# Antibody Fv mutants against a Caudoviricetes peptidase

Target peptidase sequence: MRKLEIESLEELEAIFREKTVDMTDNIREGIEEAMKNKKKTAILFEIFMDGMDTSFEISLASKEWITALENCLKHYGEWEMSDEAIDTYLLIKELKSKKL

Starting Fv sequence: VH: QVQLVQSGAEVKKPGASVKVSCKASGYFFINFLFHWVRQAPGQGLEWMGTISIGEDETNYAQKFQGRVSMTRDTSTSTVYMELSSLRYEDTAVYYCARALGVTRRGGGGLGLVALLYWGQGTLVTVSS VL: QSVLTQPASVSGSPGQSITISCTGTSSDVGGYRGVSWYQQHPGKAPKLMIYEGNRRMSGVSSRFSGSKSGNTASLTISGLQAEDEADYYCFSEANNNVGVFGGGTKLTVL

Structure prediction before any mutation:
Amino acid sequence: MRKLEIESLEELEAIFREKTVDMTDNIREGIEEAMKNKKKTAILFEIFMDGMDTSFEISLASKEWITALENCLKHYGEWEMSDEAIDTYLLIKELKSKKL
Amino acid sequence: QVQLVQSGAEVKKPGASVKVSCKASGYFFINFLFHWVRQAPGQGLEWMGTISIGEDETNYAQKFQGRVSMTRDTSTSTVYMELSSLRYEDTAVYYCARALGVTRRGGGGLGLVALLYWGQGTLVTVSS
Amino acid sequence: QSVLTQPASVSGSPGQSITISCTGTSSDVGGYRGVSWYQQHPGKAPKLMIYEGNRRMSGVSSRFSGSKSGNTASLTISGLQAEDEADYYCFSEANNNVGVFGGGTKLTVL
Repeated sequence: MRKLEIESLEELEAIFREKTVDMTDNIREGIEEAMKNKKKTAILFEIFMDGMDTSFEISLASKEWITALENCLKHYGEWEMSDEAIDTYLLIKELKSKKL
Repeated sequence: QVQLVQSGAEVKKPGASVKVSCKASGYFFINFLFHWVRQAPGQGLEWMGTISIGEDETNYAQKFQGRVSMTRDTSTSTVYMELSSLRYEDTAVYYCARALGVTRRGGGGLGLVALLYWGQGTLVTVSS
Repeated sequence: QSVLTQPASVSGSPGQSITISCTGTSSDVGGYRGVSWYQQHPGKAPKLMIYEGNRRMSGVSSRFSGSKSGNTASLTISGLQAEDEADYYCFSEANNNVGVFGGGTKLTVL
């Protein structure tokens, strides 16, 4: 889970505008943590906005984890990040073996 | 910059169905929340429902229950709204709008209500 | 289906201040910080101006401000200018995760 300190909605939206290694890592790591802790939901981000006394969460239900990891795998492949691609593939394989 | 590009205008007969697409440019983050909003000629905005991309979860306005279906295709960064059993009064511009699918911590699951990005609109005309 | 109540029209002269009200119930406007305000010029999609009741979007003039009291949210525009002439909509999320727009207000600048 990554904690984001944000001043405005536009700043928050900008984080998700482009494909980045950092965001892809956070998605993969958030799902991996949820898998290790046997959760049904991965909390990917916690968002703290200036001037608000509450925070927000971005989360991902387990039925969508394979799709999210396949997108991560595609991005790591495009960036030629072989170690991260292998790690992602192994997570996908683990999830598919449990759902059979 | 984020753009939402909708499918083109449609002319339909009463009783038919229409399926409007909305494709997001840039990164299609799977935790986006898409709203569908329509506006009949000379009228105000009418909320139709939402689809959560990450949860594949929908919420429809009661008026459209049984006639509307919202779906997504994450591989093409596209969401769809299908309206069936069309009537003359369904003639309208149909908009998609996108928000982040966030939940308020400790706030009973209520999200951040901000429709920041809007598609260009799709005119659907129902005529015989 | 619920509709948040807005005046059908308001008008003001350049330089004046006006307020557009948005009245709902304790289950939508009165309950939580989900009210947002949209400006729509003819032939264009709506533009988000204010979210979470009083938070202004970047690039929106400080002449626009939002507030809430009880079940009524308000949009105040000070220093009216010709380009402010548009339709304005409030939007809220009801307790059952149902979105609700106001009926819209046509602002005329005289």

The site combined a helical face (Leu9, Glu13, Phe16), a strand (Phe56 to Ala61) and neighbouring helices carrying Met23, Ile27, Glu64 and Ala68. Antibody residues are prefixed HC (heavy chain) or LC (light chain), and unprefixed residues belong to the target. Numbering is sequential along each chain. All structures and binding outcomes were computed, not measured. Each mutant was compared with the parent sequence, the best design up to that point.

## 1. LC Met57Leu

The LC Met57Leu mutant looked like a better binder than the starting sequence in the prediction, and became the parent sequence. Both side chains packed against Leu9 and Glu10 from CDR-L2, though the less flexible leucine may have fitted more economically. Farther away, HC Tyr27 gained contacts with Thr20 and Trp79 and a hydrogen bond to Thr24.

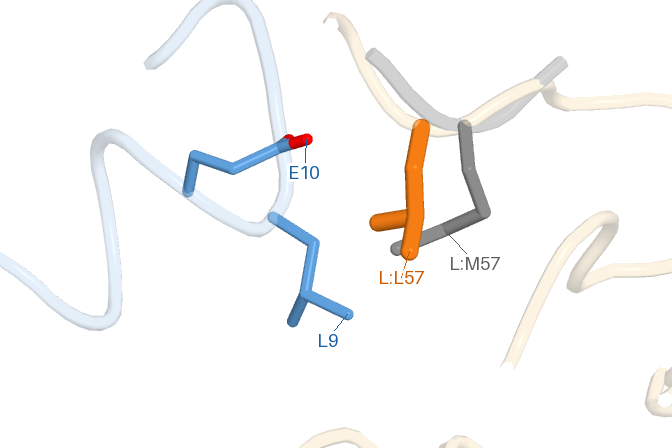
LC Met57Leu beside Leu9 and Glu10, with the old side chain gray, the new one orange and target residues blue. Here and below, any dashes link polar atoms that lie close in one sampled model; the text counts only contacts that most of the models share.

## 2. HC Gly111Ser/Leu116His

Predicted binding after HC Gly111Ser/Leu116His was far worse than that of the parent sequence. In CDR-H3, the glycine had grazed Phe56, whereas serine made no lasting contact. Histidine kept the leucine's contact with Leu9 but lost Glu13. Reduced loop flexibility or poorer nonpolar packing could have been responsible.

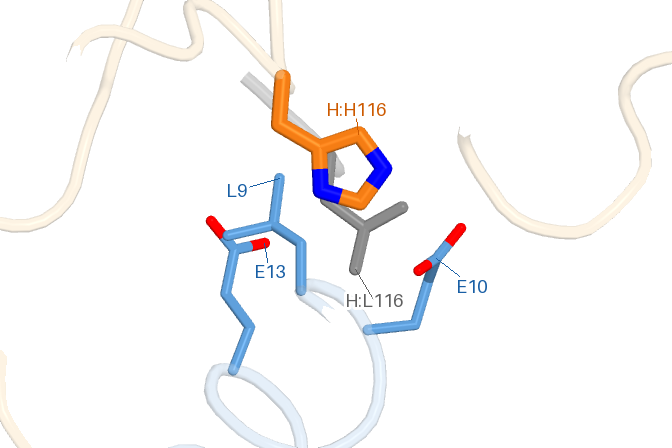
HC Leu116His with Leu9, Glu10 and Glu13.

## 3. HC Phe28Tyr/Leu100Phe and LC Asn97Gly

When HC Phe28Tyr/Leu100Phe and LC Asn97Gly were introduced, modelled binding declined. HC Tyr28 traded a backbone hydrogen bond to Asn71 for packing on Lys19, Met23 and Ile27 and a hydrogen bond to Thr24, while HC Tyr27 lost contacts. HC Phe100 reached Leu9 and Glu13 but gave up the leucine's contact with Phe16, a possible cost. LC position 97 had no persistent contact either way.

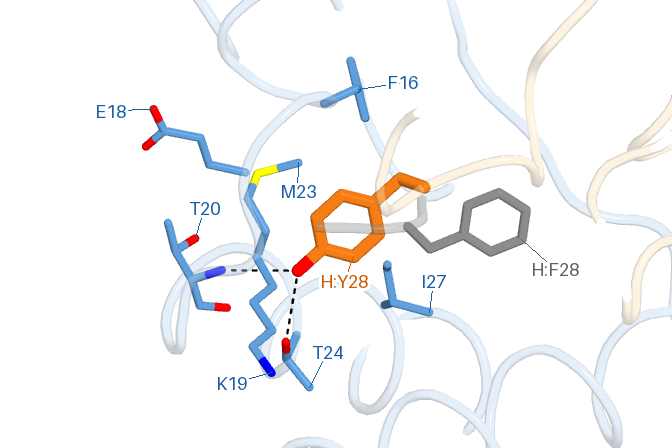
HC Phe28Tyr with Lys19, Met23, Thr24 and Ile27.

## 4. HC Phe28Tyr/Thr103Lys

The affinity of HC Phe28Tyr/Thr103Lys was estimated to be lower than that of the parent sequence. Here the tyrosine only brushed Phe16, with little to replace the lost Asn71 bond. The lysine preserved the threonine's backbone pairing with Glu57. A new salt bridge between HC Asp56 and Lys63 apparently did not compensate.

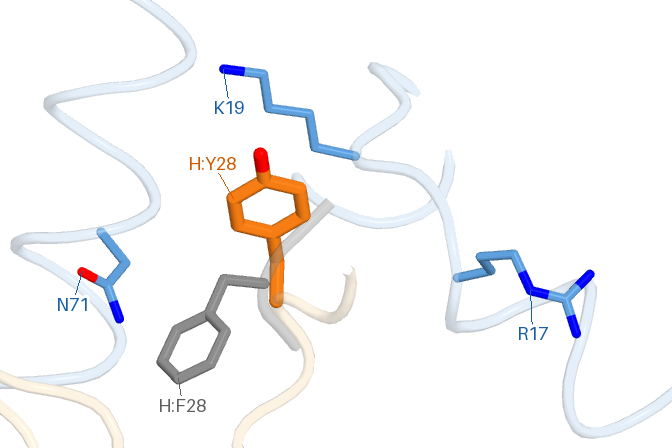
HC Phe28Tyr with Arg17, Lys19 and Asn71.

## 5. HC Phe28Trp/Arg104Glu and LC Tyr51Asn

With HC Phe28Trp/Arg104Glu and LC Tyr51Asn, the modelled complex seemed far more loosely bound. The pose shifted, and the tryptophan lay against Met23, Thr24, Ile27 and His75. The glutamate lost the arginine's packing on Phe56 and brought negative charge toward an acidic strand. The small asparagine hardly reached Leu9, whereas LC Tyr51 had packed on Leu9 and Met49 and hydrogen-bonded to the Leu9 backbone.

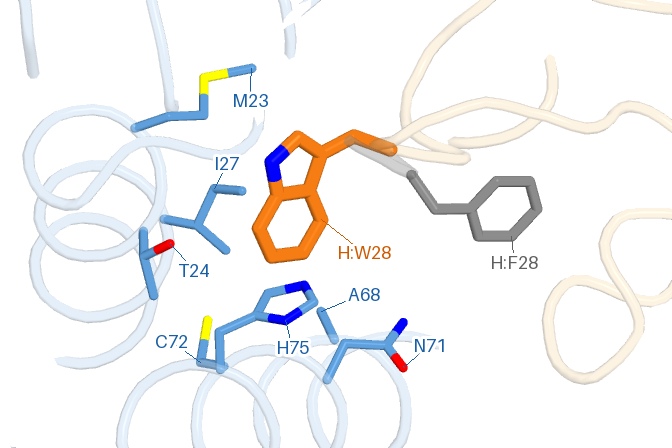
HC Phe28Trp with Met23, Thr24, Ile27 and His75.

## 6. HC Tyr27Trp/Arg105Ser and LC Leu57Asn

The mutant carrying HC Tyr27Trp/Arg105Ser and LC Leu57Asn looked like a much worse binder in the prediction. The tryptophan touched Phe16 but abandoned the tyrosine's contacts with Thr20, Met23, Thr24, His75 and Trp79. Serine retained the backbone bond to Ser55 but could not reproduce the arginine's salt bridge to Glu46. The polar asparagine left Leu9 and Glu10. Any of these losses may have contributed.

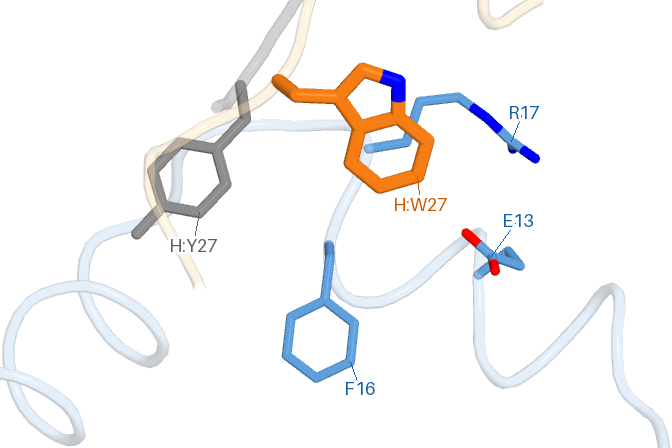
HC Tyr27Trp with Glu13, Phe16 and Arg17, the old binder overlaid on the new pose.

## 7. HC Thr103Lys

Computed binding after HC Thr103Lys was worse than that of the parent sequence. The backbone bond to Glu57 survived, but lysine formed no salt bridge there, and CDR-H1 contacts rearranged. Threonine's β-branching may better support strand-like pairing, although the contacts did not settle this. This replacement could also have accounted for the decline in mutant 4.

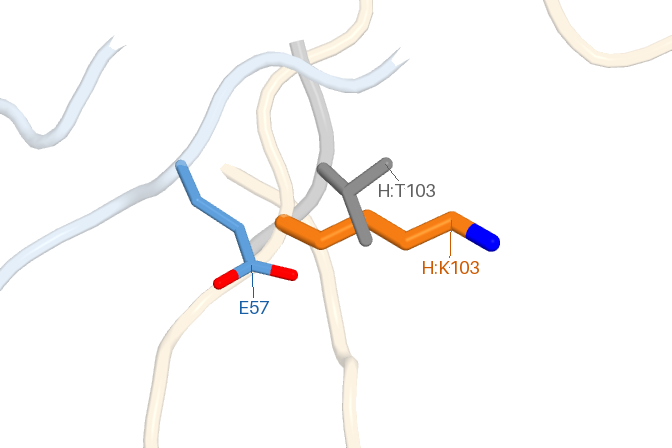
HC Thr103Lys beside Glu57.

## 8. HC Ile30Arg/Asn31Ser

When HC Ile30Arg/Asn31Ser was introduced, predicted binding fell sharply. The pose moved, and the arginine formed a salt bridge with Glu64 while keeping Leu60 and Thr67 but losing Ala68. Serine only skimmed Phe16 and Ile58, whereas asparagine had packed on Ile58 and bonded to the Ser59 backbone. The added charge pair seemed a poor exchange for close fit on this largely nonpolar surface.

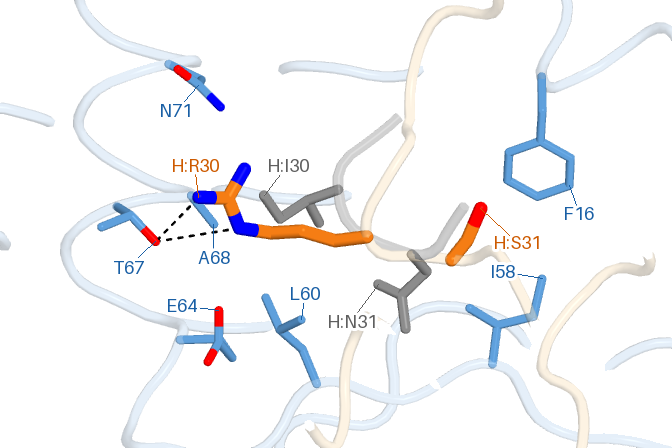
HC Ile30Arg/Asn31Ser with Phe16, Ile58, Leu60, Glu64 and Ala68.

## 9. HC Ile30Leu/Thr103Lys

The affinity of HC Ile30Leu/Thr103Lys was estimated to be below that of the parent sequence. Leucine touched Ala68 but lost the isoleucine's contacts with Leu60 and Thr67, and the backbone bond to Glu57 again persisted. Because the lysine had been unfavorable alone, the decline could not be assigned to the leucine.

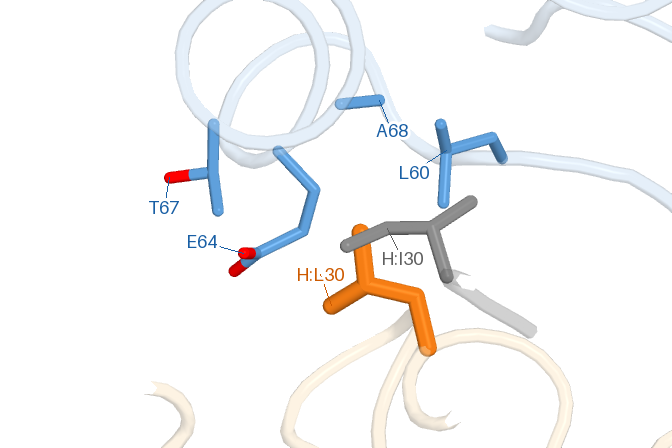
HC Ile30Leu with Leu60, Glu64, Thr67 and Ala68.

## 10. HC Asn31Phe/Leu100Pro/Leu112Gly

With HC Asn31Phe/Leu100Pro/Leu112Gly, the predicted complex seemed much more loosely bound. In a shifted pose, the phenylalanine spread across Phe16, Met23, Ile27, Leu44 and Ile58. However, proline lost the contact with Phe16 and glycine lost that with Phe56. Removing these leucines, and perhaps distorting CDR-H3, probably outweighed any benefit from the ring.

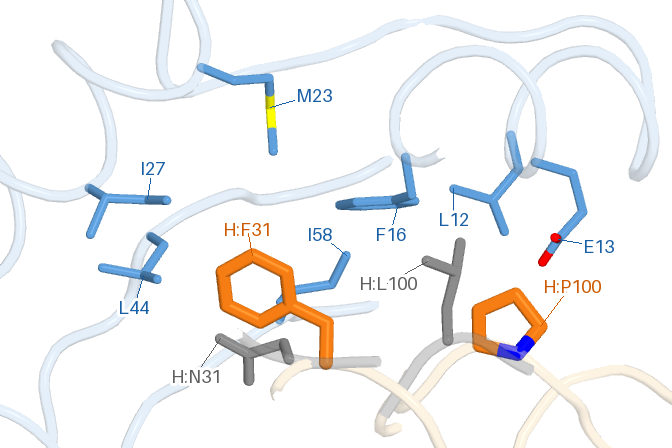
HC Asn31Phe/Leu100Pro with Leu12, Phe16, Ile27, Leu44 and Ile58.

## 11. HC Ile30Leu/Asn31Leu/Glu55Asn

The HC Ile30Leu/Asn31Leu/Glu55Asn mutant was predicted to be a better binder and became the parent sequence. HC Leu30 held Thr67 and Ala68, though not Leu60. HC Leu31 exchanged the Ser59 hydrogen bond for packing on Phe16 as well as Ile58, plausibly a better match for those hydrophobic residues. In CDR-H2, the glutamate's contact with Lys63 gave way to an asparagine bond to the Ala61 backbone. HC Tyr27 moved toward Glu18 and Lys19. No replacement could be credited individually.

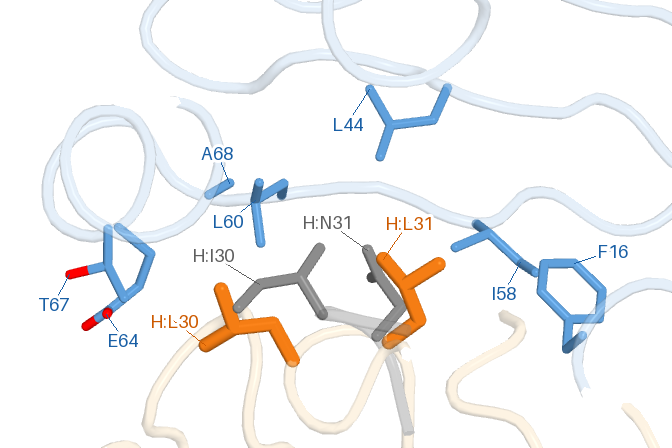
HC Ile30Leu/Asn31Leu with Phe16, Ile58, Thr67 and Ala68.

## 12. LC Ser58Lys

Predicted binding after LC Ser58Lys was on par with that of the parent sequence, which was retained. The backbone bond to Glu10 remained, while the serine's additional hydrogen bond was replaced by packing. No salt bridge appeared, suggesting that the backbone mattered more than the side chain here.

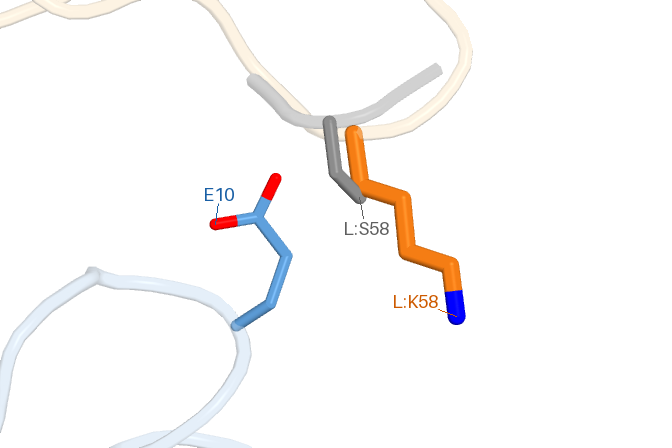
LC Ser58Lys beside Glu10.

## 13. HC Arg104Gly/Gly111Asn and LC Tyr51His

When HC Arg104Gly/Gly111Asn and LC Tyr51His were introduced, computed binding declined steeply. HC Gly104 only grazed Phe56, where arginine had packed, and HC Asn111 lost the glycine's light touch there. Histidine still met Leu9 but lacked the tyrosine's hydrogen bond to its backbone. As in mutant 5, both the Phe56 and Leu9 contacts had been eroded together.

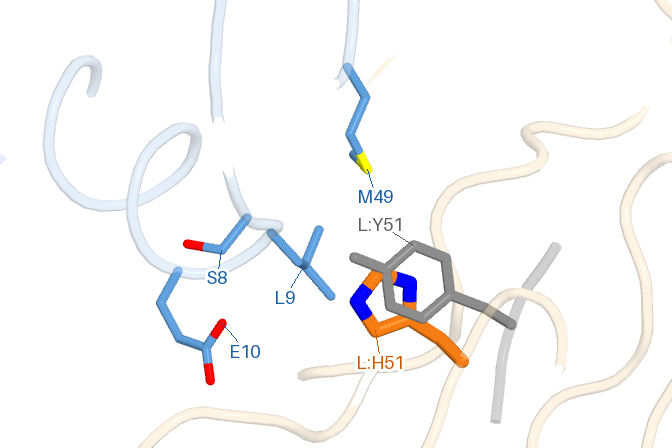
LC Tyr51His with Ser8, Leu9, Glu10 and Met49.

## 14. HC Phe28Tyr/Ile53Leu

The affinity of HC Phe28Tyr/Ile53Leu was estimated to be higher, and this mutant became the parent sequence. The ring at HC position 28 already lay against Phe16, Met23 and Ile27. Tyrosine kept those contacts and added hydrogen bonds to the Glu18 and Thr20 backbones. HC Leu53, like isoleucine, scarcely touched Glu64, and HC Asn55 lost its Ala61 bond.

The hydroxyl was the likelier contributor, though it was not tested alone. Mutants 3 and 4 had carried the same tyrosine with different companions and an earlier CDR-H1, so its value may have depended on context.

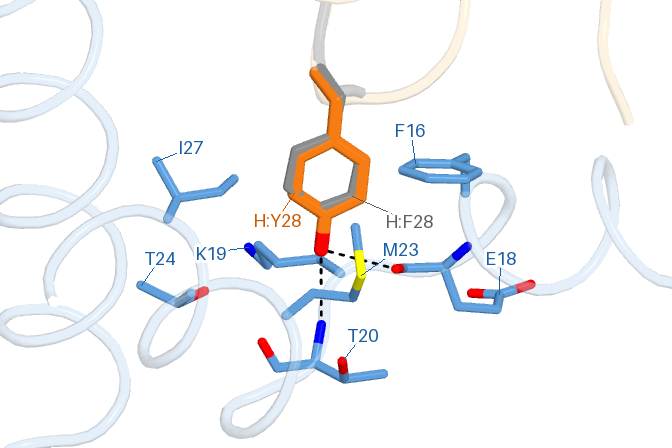
HC Phe28Tyr with Phe16, Glu18, Thr20, Met23 and Ile27.

## 15. HC Leu53Lys/Leu100Phe and LC Tyr51Ile

With HC Leu53Lys/Leu100Phe and LC Tyr51Ile, the modelled complex seemed more loosely bound. Lysine reached Leu60 and the Ser59 backbone, but neighbouring HC Gly54 lost its backbone pairing with Ala61. Phenylalanine added Leu9 and this time kept Phe16, so losing Phe16 could not explain both mutants containing it. Isoleucine forfeited the tyrosine's Leu9 hydrogen bond and Met49 packing, a plausible cost.

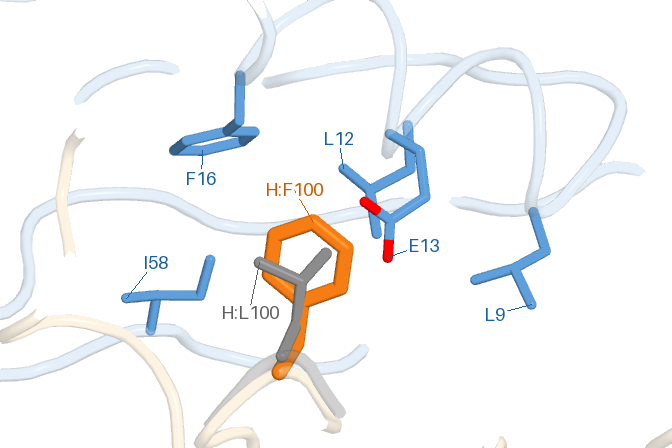
HC Leu100Phe with Leu9, Leu12, Glu13 and Phe16.

## 16. HC Leu53Phe/Val102Phe

The HC Leu53Phe/Val102Phe mutant looked like a far worse binder than the parent sequence in the prediction. HC Phe53 made no stable contact, while HC Phe102 added Leu12 and Ile47 to the valine's Phe56 and Ile58. Peripheral contacts with Thr67 and Glu10 diminished. Crowding was possible, but the contacts did not explain so large a decline.

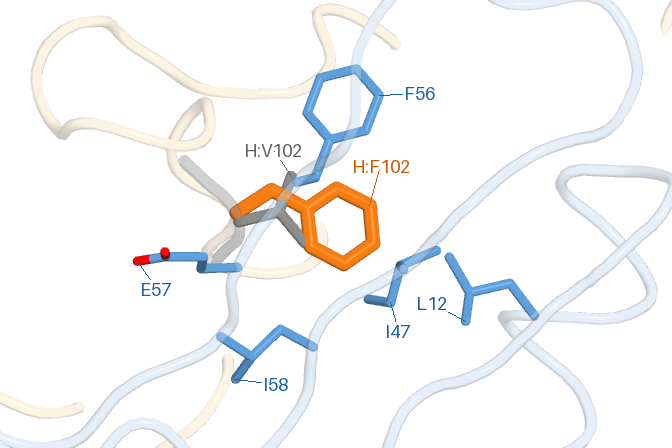
HC Val102Phe with Leu12, Ile47, Phe56 and Ile58.

## The resulting design

Mutant 14 was the best overall, combining LC Met57Leu with HC Phe28Tyr/Ile30Leu/Asn31Leu/Ile53Leu/Glu55Asn. It was predicted to bind far better than the starting Fv, with a confidently modelled interface.

Final Fv sequence: VH: QVQLVQSGAEVKKPGASVKVSCKASGYYFLLFLFHWVRQAPGQGLEWMGTISLGNDETNYAQKFQGRVSMTRDTSTSTVYMELSSLRYEDTAVYYCARALGVTRRGGGGLGLVALLYWGQGTLVTVSS VL: QSVLTQPASVSGSPGQSITISCTGTSSDVGGYRGVSWYQQHPGKAPKLMIYEGNRRLSGVSSRFSGSKSGNTASLTISGLQAEDEADYYCFSEANNNVGVFGGGTKLTVL

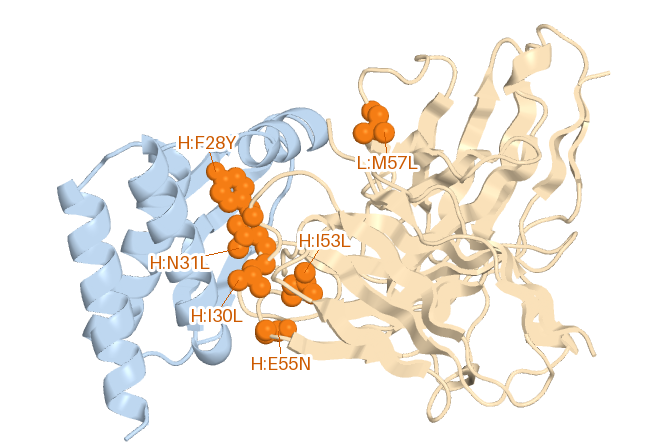
The final complex, with the target pale blue, the binder pale orange and side chains that differ from the start as orange spheres.

## What the predictions favored

The predictions favored medium-sized aliphatic side chains over the target's hydrophobic surface: HC Leu31, Leu100, Val102 and Leu112 across Phe16, Phe56 and Ile58, HC Leu30 at Ala68, and HC Leu116 and LC Leu57 at Leu9. Tyrosine suited HC position 28 in the final background, and LC position 51, where packing could be combined with hydrogen bonds to the target backbone.

Along the strand, the favored design paired the backbones of HC Gly54, Thr103 and Arg105 with Ala61, Glu57 and Ser55, and laid HC Arg104 on Phe56. HC Arg72, Arg98 and Arg105 formed salt bridges with Glu64, Glu13 and Glu46.

Extra positive charge was not rewarded, and lysine at HC position 103 was disfavored even alone. Mutants that replaced LC Tyr51, HC Arg104 or HC Gly111, or put phenylalanine at HC positions 31, 100 or 102, were all predicted to bind worse. Those replacements came in combinations, so each remained a caution rather than an isolated effect.